# Reading a minibinder's interface with CyaY

A tryptophan sits on the open β-sheet of CyaY, an iron-sulfur cluster assembly protein from Rhodospirillaceae. Small hydrophobic residues and asparagines lie near its broad ring, and two aspartates sit farther across the sheet. This surface is the target for a 75-residue helical minibinder.

Target sequence: MTMDLSRFNTLADDTIEAIADKVDDLLGDKIDADLQGGILTMTIGGGGGQYVVNKNGPMRQVWLASPVSGAWHFEWDESGHWLSTREPKLALDAILAQELNDRFGVTVAF

Starting binder: SEEEIEQQLFGEFLIYLVANGKDILEVTEEEGKKGIREFFKESYGIDVEEVDPKLLEKLDAWFERLRERRRRRQQ

In silico complex, binder last:
């Protein structure tokens, strides 16, 4: 079942913008969140590397590179989550929240 | 559109670099050229010589913008 491209773009763009806004609001003194051209780069201070979030229209996927856990591809699940295509089956927001909470000792949810 | 395709490819390349343990703000010009060659070969099966030189130039510009943003935050 292939989601309509326009609907995919809306969902993915909204998700990525929400992540950028939340990181700016809660972690802006520790993370440089830059959203340009639909590509979100989040640079961790102190040489902590970068997260990259981008969408892939042909696959109807959102892609994440994490300096902690590596590369992930997600598909929109009917329950309202972006779920990983690989094992373990994890939600995009859960991965980000856990890793950032572990790194910075905060409680953030996306 | 051509711009949307270019932006998607740049995002894929950044993801490739981070997934391979690179700090995208510390990649040298030489390392970036090698990395993009490997990216196109591994991800698309294309030799970098087949890639539009204007696309390669845009990827360089993106890296410079990221470095400039980091310098501003380190003040």
């Amino acid at each position: 079942m292939t989601m309509d491209l326009s609907r995919f773009n809306t969902l993915a763009d909204d998700t990525i913008e929400a992540i950028a806004d939340k990181v700016d609001d809660l972690l802006g003194d520790k993370i440089d969140a830059d959203l340009q051209g639909g590509i979100l780069t989040m640079t961790i201070g102190g040489g902590g590397g970068q997260y990259v979030v981008n969408k892939n229209g042909p696959m109807r996927q959102v892609w994440l590179a994490s300096p902690v856990s590596g590369a992930w591809h997600f598909e929109w699940d009917e329950s309202g989550h972006w779920l990983s295509t690989r094992e373990p089956k994890l939600a995009l927001d859960a991965i980000l929240a856990q890793e950032l909470n572990d790194r910075f000792g905060v409680t953030v949810a996306f | 559109s051509e711009e949307e395709i270019e932006q998607q490819l740049f995002g894929e390349f950044l993801i490739y670099l981070v997934a391979n343990g690179k700090d995208i703000l510390e990649v040298t010009e030489e390392e970036g050229k090698k990395g993009i060659r490997e990216f196109f070969k591994e991800s698309y099966g294309i030799d970098v010589e087949e890639v539009d030189p204007k696309l390669l130039e845009k990827l360089d510009a993106w890296f410079e913008r990221l470095r400039e943003r980091r310098r501003r935050r380190q003040q």

Every structure here is predicted, and every binding outcome is inferred from those predictions, with nothing measured.

The binder's helix 1 runs across the target's Ile39, Val52, Trp63 and Ala65. The following loop meets the target's Gln50, and helix 3 faces its Asp32, Asp34 and Gln36. Each mutant is made from, and compared with, the working design, meaning the best so far. Replacements are always in the binder.

Mutant 1. Gly11→Asp adds a side chain where helix 1 only grazes the target's Ile39, Val52 and Asn54. For this variant, we'd expect binding to be far weaker than the starting design's. No reliable bound arrangement emerges, perhaps because the helix lies too close to the sheet to admit a carboxylate.

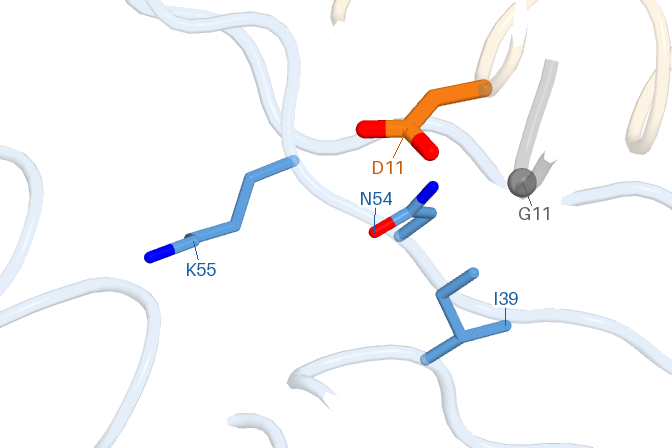
Gly11→Asp near the target's Ile39, Asn54 and Lys55, with the old residue gray, the new one orange and target residues blue. These views use one predicted model apiece and draw its polar contacts as dashes; the discussion ignores those that don't recur across predictions.

Mutant 2. Ile15→His + Trp62→Arg changes a helix 1 residue resting on the target's Val52, Trp63 and Ala65, and a helix 3 residue resting on its Gln36 and Ile39. The predicted grip is far tighter than before, and this becomes the working design. His15 lies against the target's Trp63, Leu64, Ala65 and Ala71, Arg62 has no lasting partner, and the binder's Gly11 gains a backbone hydrogen bond to the target's Asn54. Histidine's flat ring may seat the helix better, although either replacement could contribute.

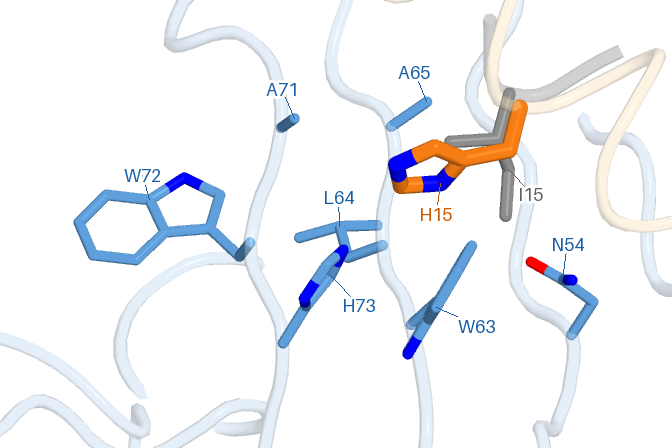
Ile15→His among the target's Trp63, Leu64, Ala65 and Ala71.

Mutant 3. Leu14→Tyr alters a helix 1 residue that leans on the target's Val52. The replacement is predicted to weaken binding greatly. The complex cannot be modelled with confidence; a plausible cause is that the rigid phenol ring overfills leucine's space.

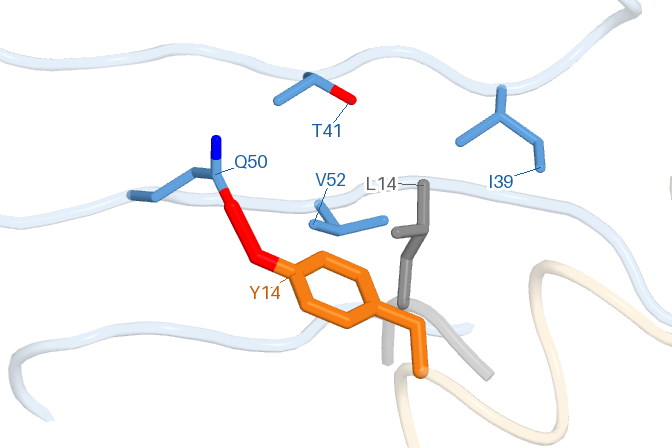
Leu14→Tyr near the target's Ile39, Thr41, Gln50 and Val52.

Mutant 4. Arg69→Lys changes a helix 3 residue that forms a salt bridge with the target's Asp34 and touches its Gln36. With this replacement, predicted affinity is about preserved, and the working design keeps arginine. Lysine makes the same bridge, and the binder's Arg70 joins in, suggesting that either positive side chain serves.

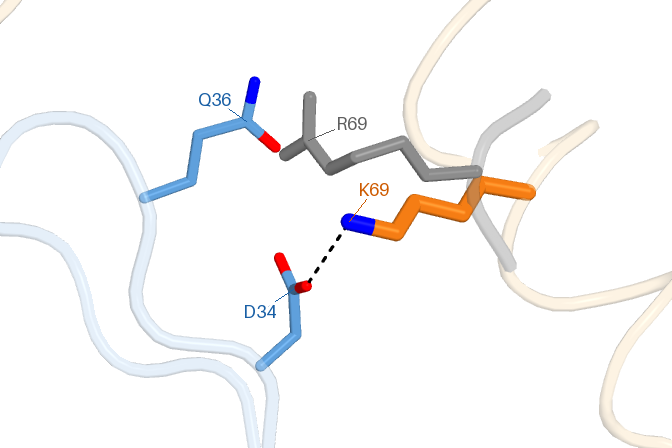
Arg69→Lys beside the target's Asp34 and Gln36.

Mutant 5. Gln7→Leu + Gln8→Asn changes helix 1 residues touching the target's Gly37 and Pro58, respectively. This form is modelled to grip less tightly. Leu7 keeps its contact, but Asn8 merely brushes the target's Lys55, and the hydrogen bonds from the binder's Gly11 and Glu12 disappear. Asparagine may be too short, though its effect isn't isolated.

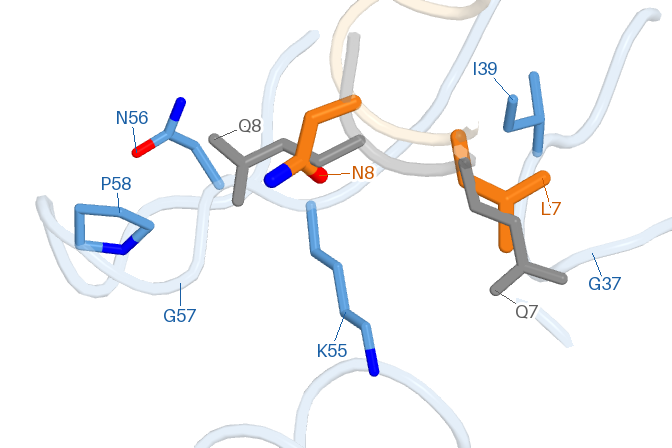
Gln7→Leu + Gln8→Asn near the target's Gly37, Lys55 and Pro58.

Mutant 6. Leu25→Lys puts a charge on a loop residue lightly touching the target's Thr43 and Gln50. We'd expect binding to be far weaker than the working design's. No convincing complex forms in the model. Such faint contacts don't explain the loss, so leucine may be supporting the binder's own loop.

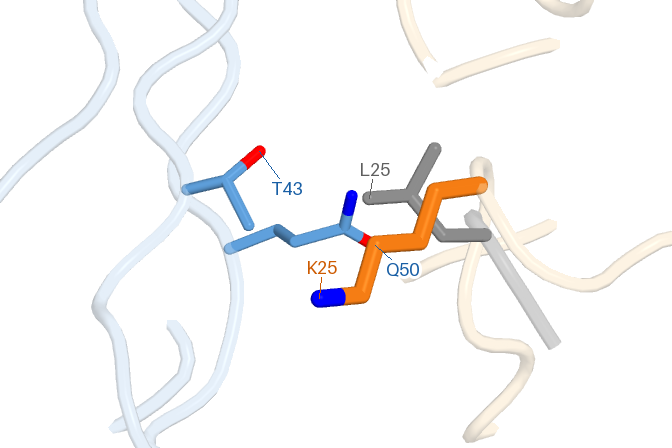
Leu25→Lys beside the target's Thr43 and Gln50.

Mutant 7. Arg70→Asn shortens a helix 3 residue that touches the target's Thr43 and forms a salt bridge with its Asp32. The computed grip is tighter than before, and Asn70 is carried forward. It makes no persistent contact with the target, so contacts leave the gain unexplained. Less charge crowding on this arginine-rich helix is one possibility.

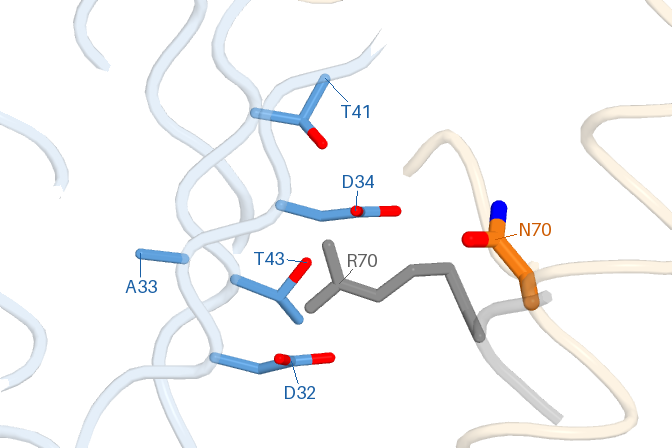
Arg70→Asn near the target's Asp32, Asp34 and Thr43.

Mutant 8. Gln7→Ala + Glu12→Asn + Asp23→Ser trims three side chains. In helix 1, Gln7 touches the target's Gly37, while Glu12 hydrogen-bonds to its Asn56 and rests on its Trp63; in the loop, Asp23 hydrogen-bonds to its Gln50. The combination is predicted to weaken binding sharply. Asn12 stays on the tryptophan but bonds to the target's Asn54, Gly11 loses its bond there, and Ala7 and Ser23 hardly reach the surface. Several small losses probably add up.

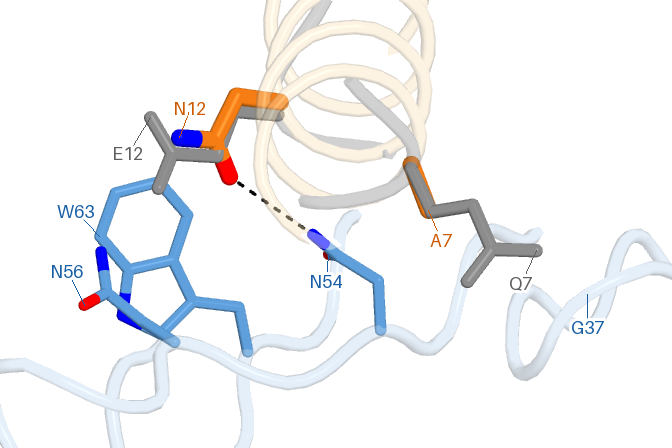
Gln7→Ala + Glu12→Asn near the target's Gly37, Asn54, Asn56 and Trp63.

Mutant 9. Gln8→Asp + Glu12→Met + His15→Ile reworks helix 1. Gln8 currently touches the target's Asn56 and Pro58 and bonds to its Gly57 backbone, while Glu12 and His15 share its Trp63. With these replacements, predicted affinity falls steeply. Asp8 and Met12 make only glancing contact, and although Ile15 still covers the sheet, Gly11's hydrogen bond goes. Lost polar anchoring is a likely cause.

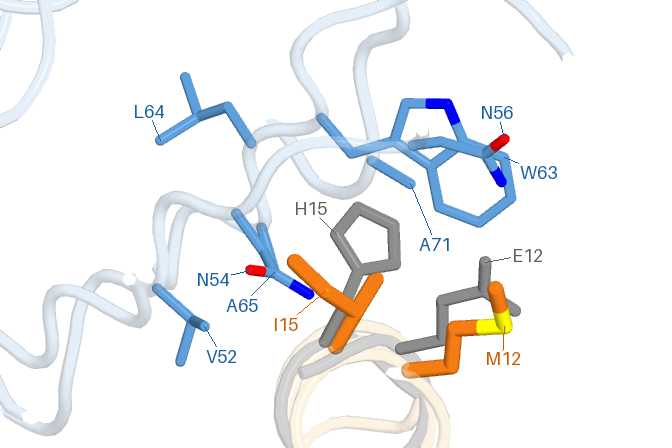
Glu12→Met + His15→Ile near the target's Val52, Asn56, Trp63 and Ala65.

Mutant 10. Gln8→Leu + Ala19→Leu + Arg69→Gln changes that same glutamine, a helix 1 alanine skimming the target's Ala65 and Ala71, and the arginine paired with its Asp34. This form is expected to grip far less tightly. Leu19 adds packing, but Leu8 touches only the target's Asn56, and Gln69 trades the salt bridge for a hydrogen bond to its Gln36. The binder's Gly11 and Glu12 also lose their bonds, apparently more than the added packing can repay.

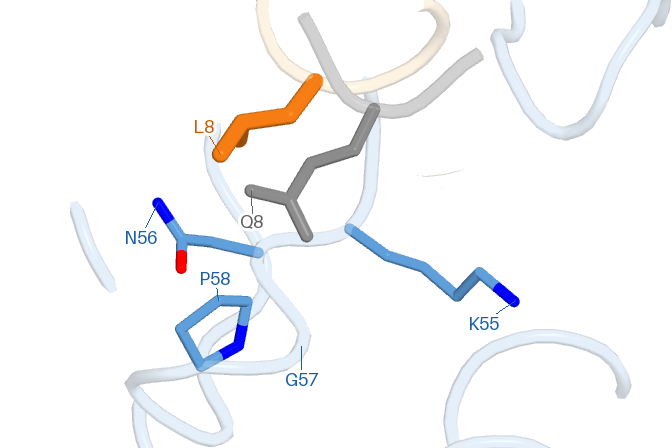
Gln8→Leu beside the target's Asn56, Gly57 and Pro58.

Mutant 11. Glu12→Thr + Leu14→Met + Val18→Tyr alters the middle of helix 1, where Glu12 meets the target's Asn56 and Trp63, Leu14 its Val52, and Val18 its Gln50, Val52 and Ala65. We'd expect much weaker binding than the working design's. The binder finds no dependable placement. Tyrosine may be too bulky for valine's spot, but the three effects can't be separated.

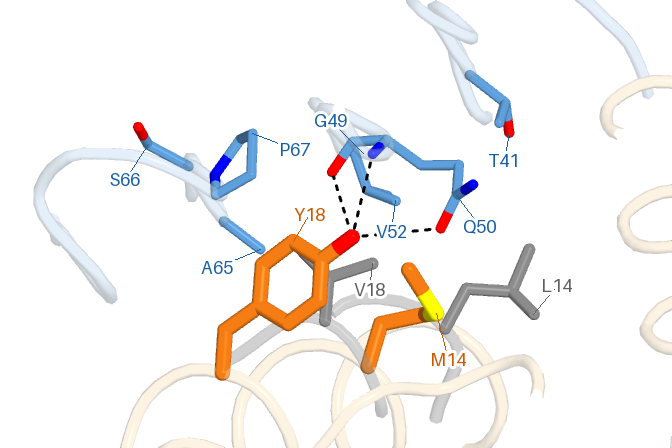
Leu14→Met + Val18→Tyr near the target's Gln50, Val52 and Ala65.

Mutant 12. Gln8→Met + Arg69→Gly replaces the amide bonded to the target's Gly57 and the charge paired with its Asp34. The modelled grip is far looser than before. Met8 still touches the target's Asn56 and Pro58 but lacks the hydrogen bond, Gly69 holds no contact, and Gly11's bond is lost. Glycine may also destabilize helix 3.

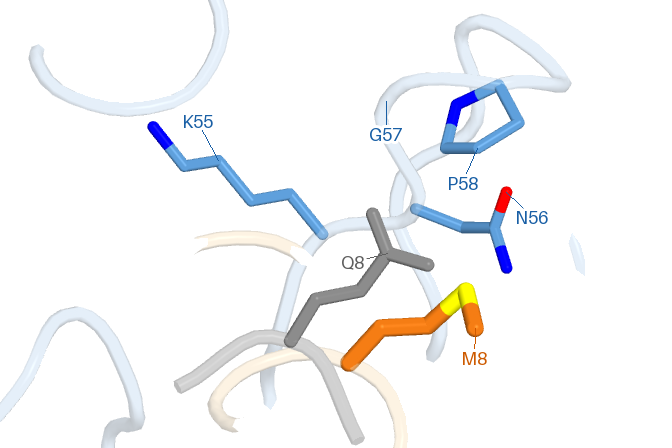
Gln8→Met beside the target's Asn56, Gly57 and Pro58.

Mutant 13. Gln7→Phe + Glu12→Leu + Arg73→Val makes three positions hydrophobic. Gln7 meets the target's Gly37, Glu12 its Asn56 and Trp63, and Arg73, in helix 3, forms salt bridges with its Asp32 and Asp34. Together these are predicted to weaken binding. All three new residues touch the target, but position 12's hydrogen bond and position 73's bridges vanish. The hydrogen bond may be the costlier loss, though nothing isolates it.

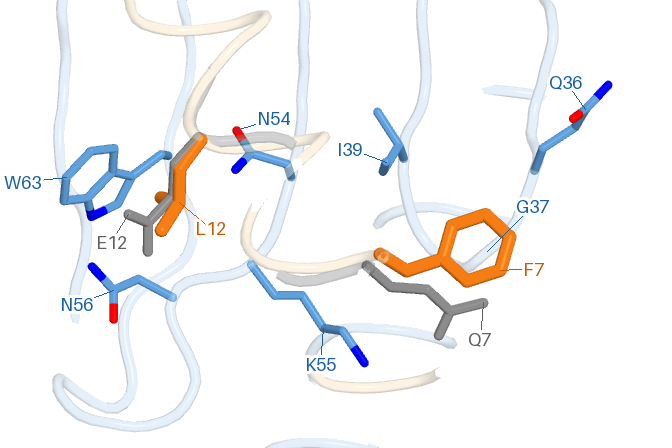
Gln7→Phe + Glu12→Leu near the target's Gly37, Asn56 and Trp63.

Mutant 14. Arg67→Lys + Asn70→Leu + Arg73→Ala changes two helix 3 residues without stable target contacts, plus the arginine bridging the target's Asp32 and Asp34. Predicted affinity climbs, and all three enter the working design. Leu70 settles against the target's Asp34 and Thr41, Ala73 touches its Asp32, and Lys67 remains free. The binder's Ala19 also closes on the target's Ala71. New packing and the helix-forming tendency of leucine and alanine plausibly outweigh the lost bridges.

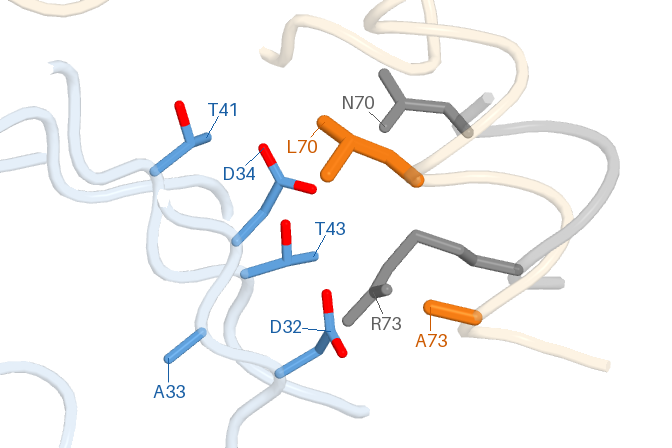
Asn70→Leu + Arg73→Ala near the target's Asp32, Asp34 and Thr41.

Mutant 15. Phe10→Val shrinks a helix 1 residue lying on the target's Ile39. This form is computed to grip less tightly. Valine keeps that contact, but the binder's Gln8 leaves the target's Pro58, and Glu12 loses its hydrogen bond. The larger ring may help hold the helix at a suitable angle.

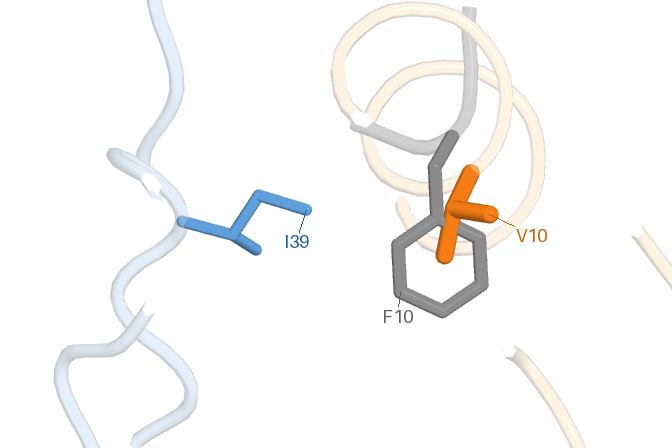
Phe10→Val beside the target's Ile39.

Mutant 16. Leu25→Trp enlarges the loop residue that brushes the target's Thr43 and Gln50. We'd expect binding to be weaker than the working design's. Tryptophan touches the same pair just as faintly, so the contacts offer no explanation. As with lysine, the loop's own shape may suffer.

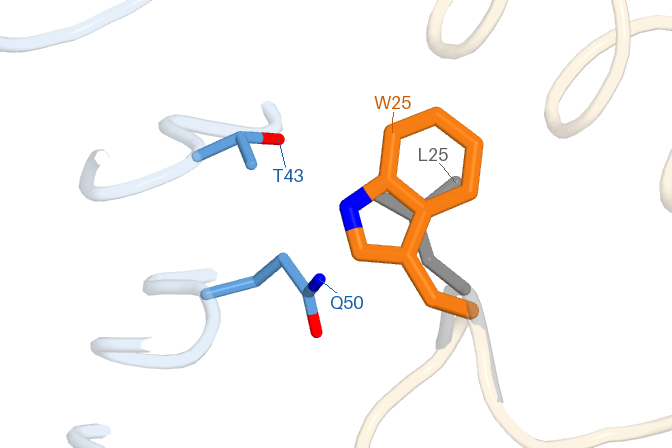
Leu25→Trp beside the target's Thr43 and Gln50.

Mutant 17. Phe10→Met + Leu70→Tyr replaces the ring on the target's Ile39 and the leucine on its Asp34 and Thr41. The predicted grip is looser than before. Both positions keep their partners, and Tyr70 adds a hydrogen bond to the threonine, but the binder's Gln8 and Ala73 lose their contacts. The changed shapes may shift how the helices sit.

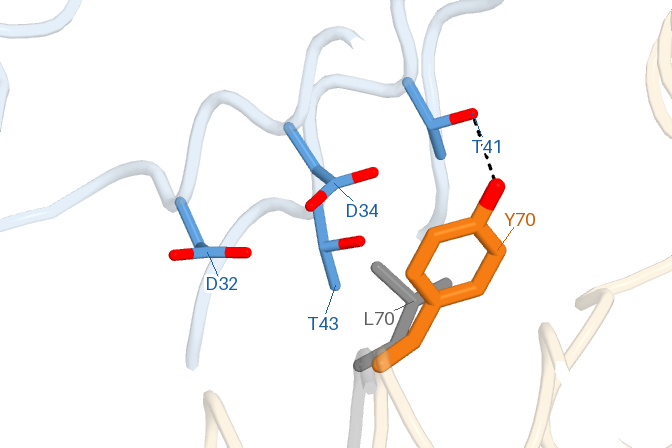
Leu70→Tyr near the target's Asp32, Asp34, Thr41 and Thr43.

Mutant 18. Gln8→Tyr + His15→Thr + Leu66→Arg changes the glutamine on the target's Pro58, the histidine beside its Trp63, and a helix 3 leucine grazing its Asp34 and Thr41. The set is predicted to weaken binding severely. Tyr8 and Arg66 both gain polar contacts, but Thr15 reaches only the target's Val52 and Ala65, and Gly11's bond breaks. Uncovering the tryptophan may cost more than those additions return.

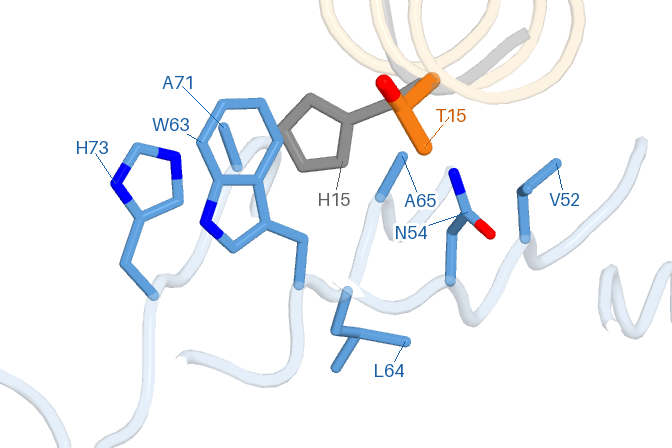
His15→Thr among the target's Val52, Trp63, Ala65 and Ala71.

Mutant 19. Leu14→Ala + Leu66→Tyr + Arg69→Leu changes the leucine on the target's Val52, the leucine near its Thr41, and the arginine paired with its Asp34. With these replacements, computed affinity slips. Tyr66 hydrogen-bonds to the threonine, but Ala14 scarcely reaches the valine and Leu69 cannot form a salt bridge. Either loss could account for the decline.

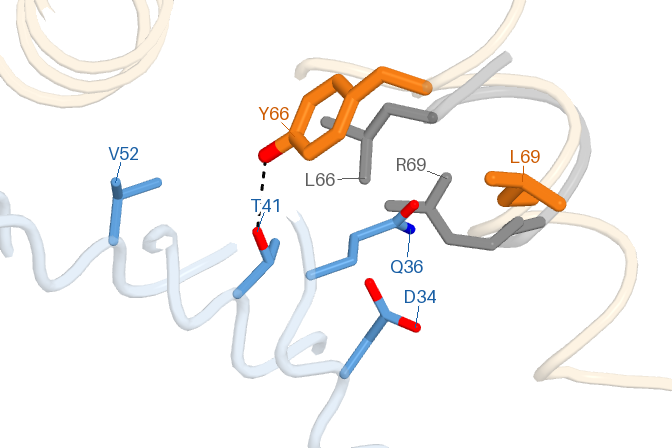
Leu66→Tyr + Arg69→Leu near the target's Asp34, Gln36 and Thr41.

The best design overall is mutant 14, predicted to bind far more strongly than the start, with a confidently modelled interface. Relative to the start, it carries Ile15→His + Trp62→Arg + Arg67→Lys + Arg70→Leu + Arg73→Ala.

Final binder: SEEEIEQQLFGEFLHYLVANGKDILEVTEEEGKKGIREFFKESYGIDVEEVDPKLLEKLDARFERLKERLRRAQQ

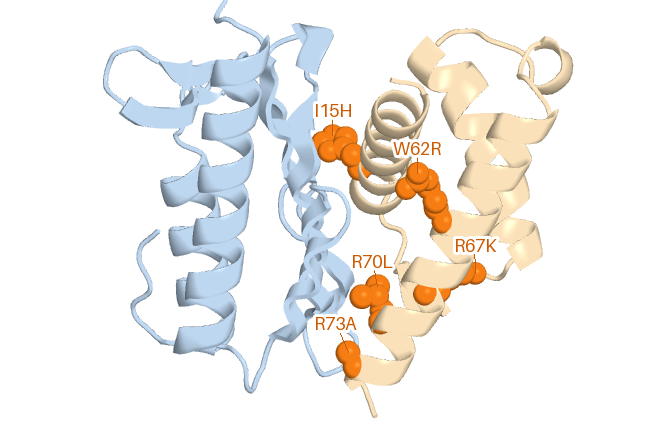
The whole final complex, with the target pale blue, the binder pale orange and side chains that differ from the start as orange spheres.

What does CyaY want from a binder? The predictions favor a closely seated helix 1, with Gly11 leaving room for a backbone hydrogen bond to the target's Asn54, and His15 spanning its Trp63, Leu64, Ala65 and Ala71. Around these, they favor well-sized hydrophobic side chains: Phe10 on the target's Ile39, and Leu14 and Val18 on its Val52. Polar residues suit the edges, with Gln8 at the target's Pro58, Glu12 at its Asn56 and Asp23 at its Gln50. The evidence for binder positions 8, 12, 15, 18 and 23 comes only from combined replacements.

On helix 3, the predictions favor a positive charge at 69 for the target's Asp34, with leucine at 70 and alanine at 73 in place of further arginines. They disfavor aspartate at 11, tyrosine at 14, valine at 10, and lysine or tryptophan at 25. More broadly, they argue against adding contacts at the rim at the expense of helix 1's fit on the sheet.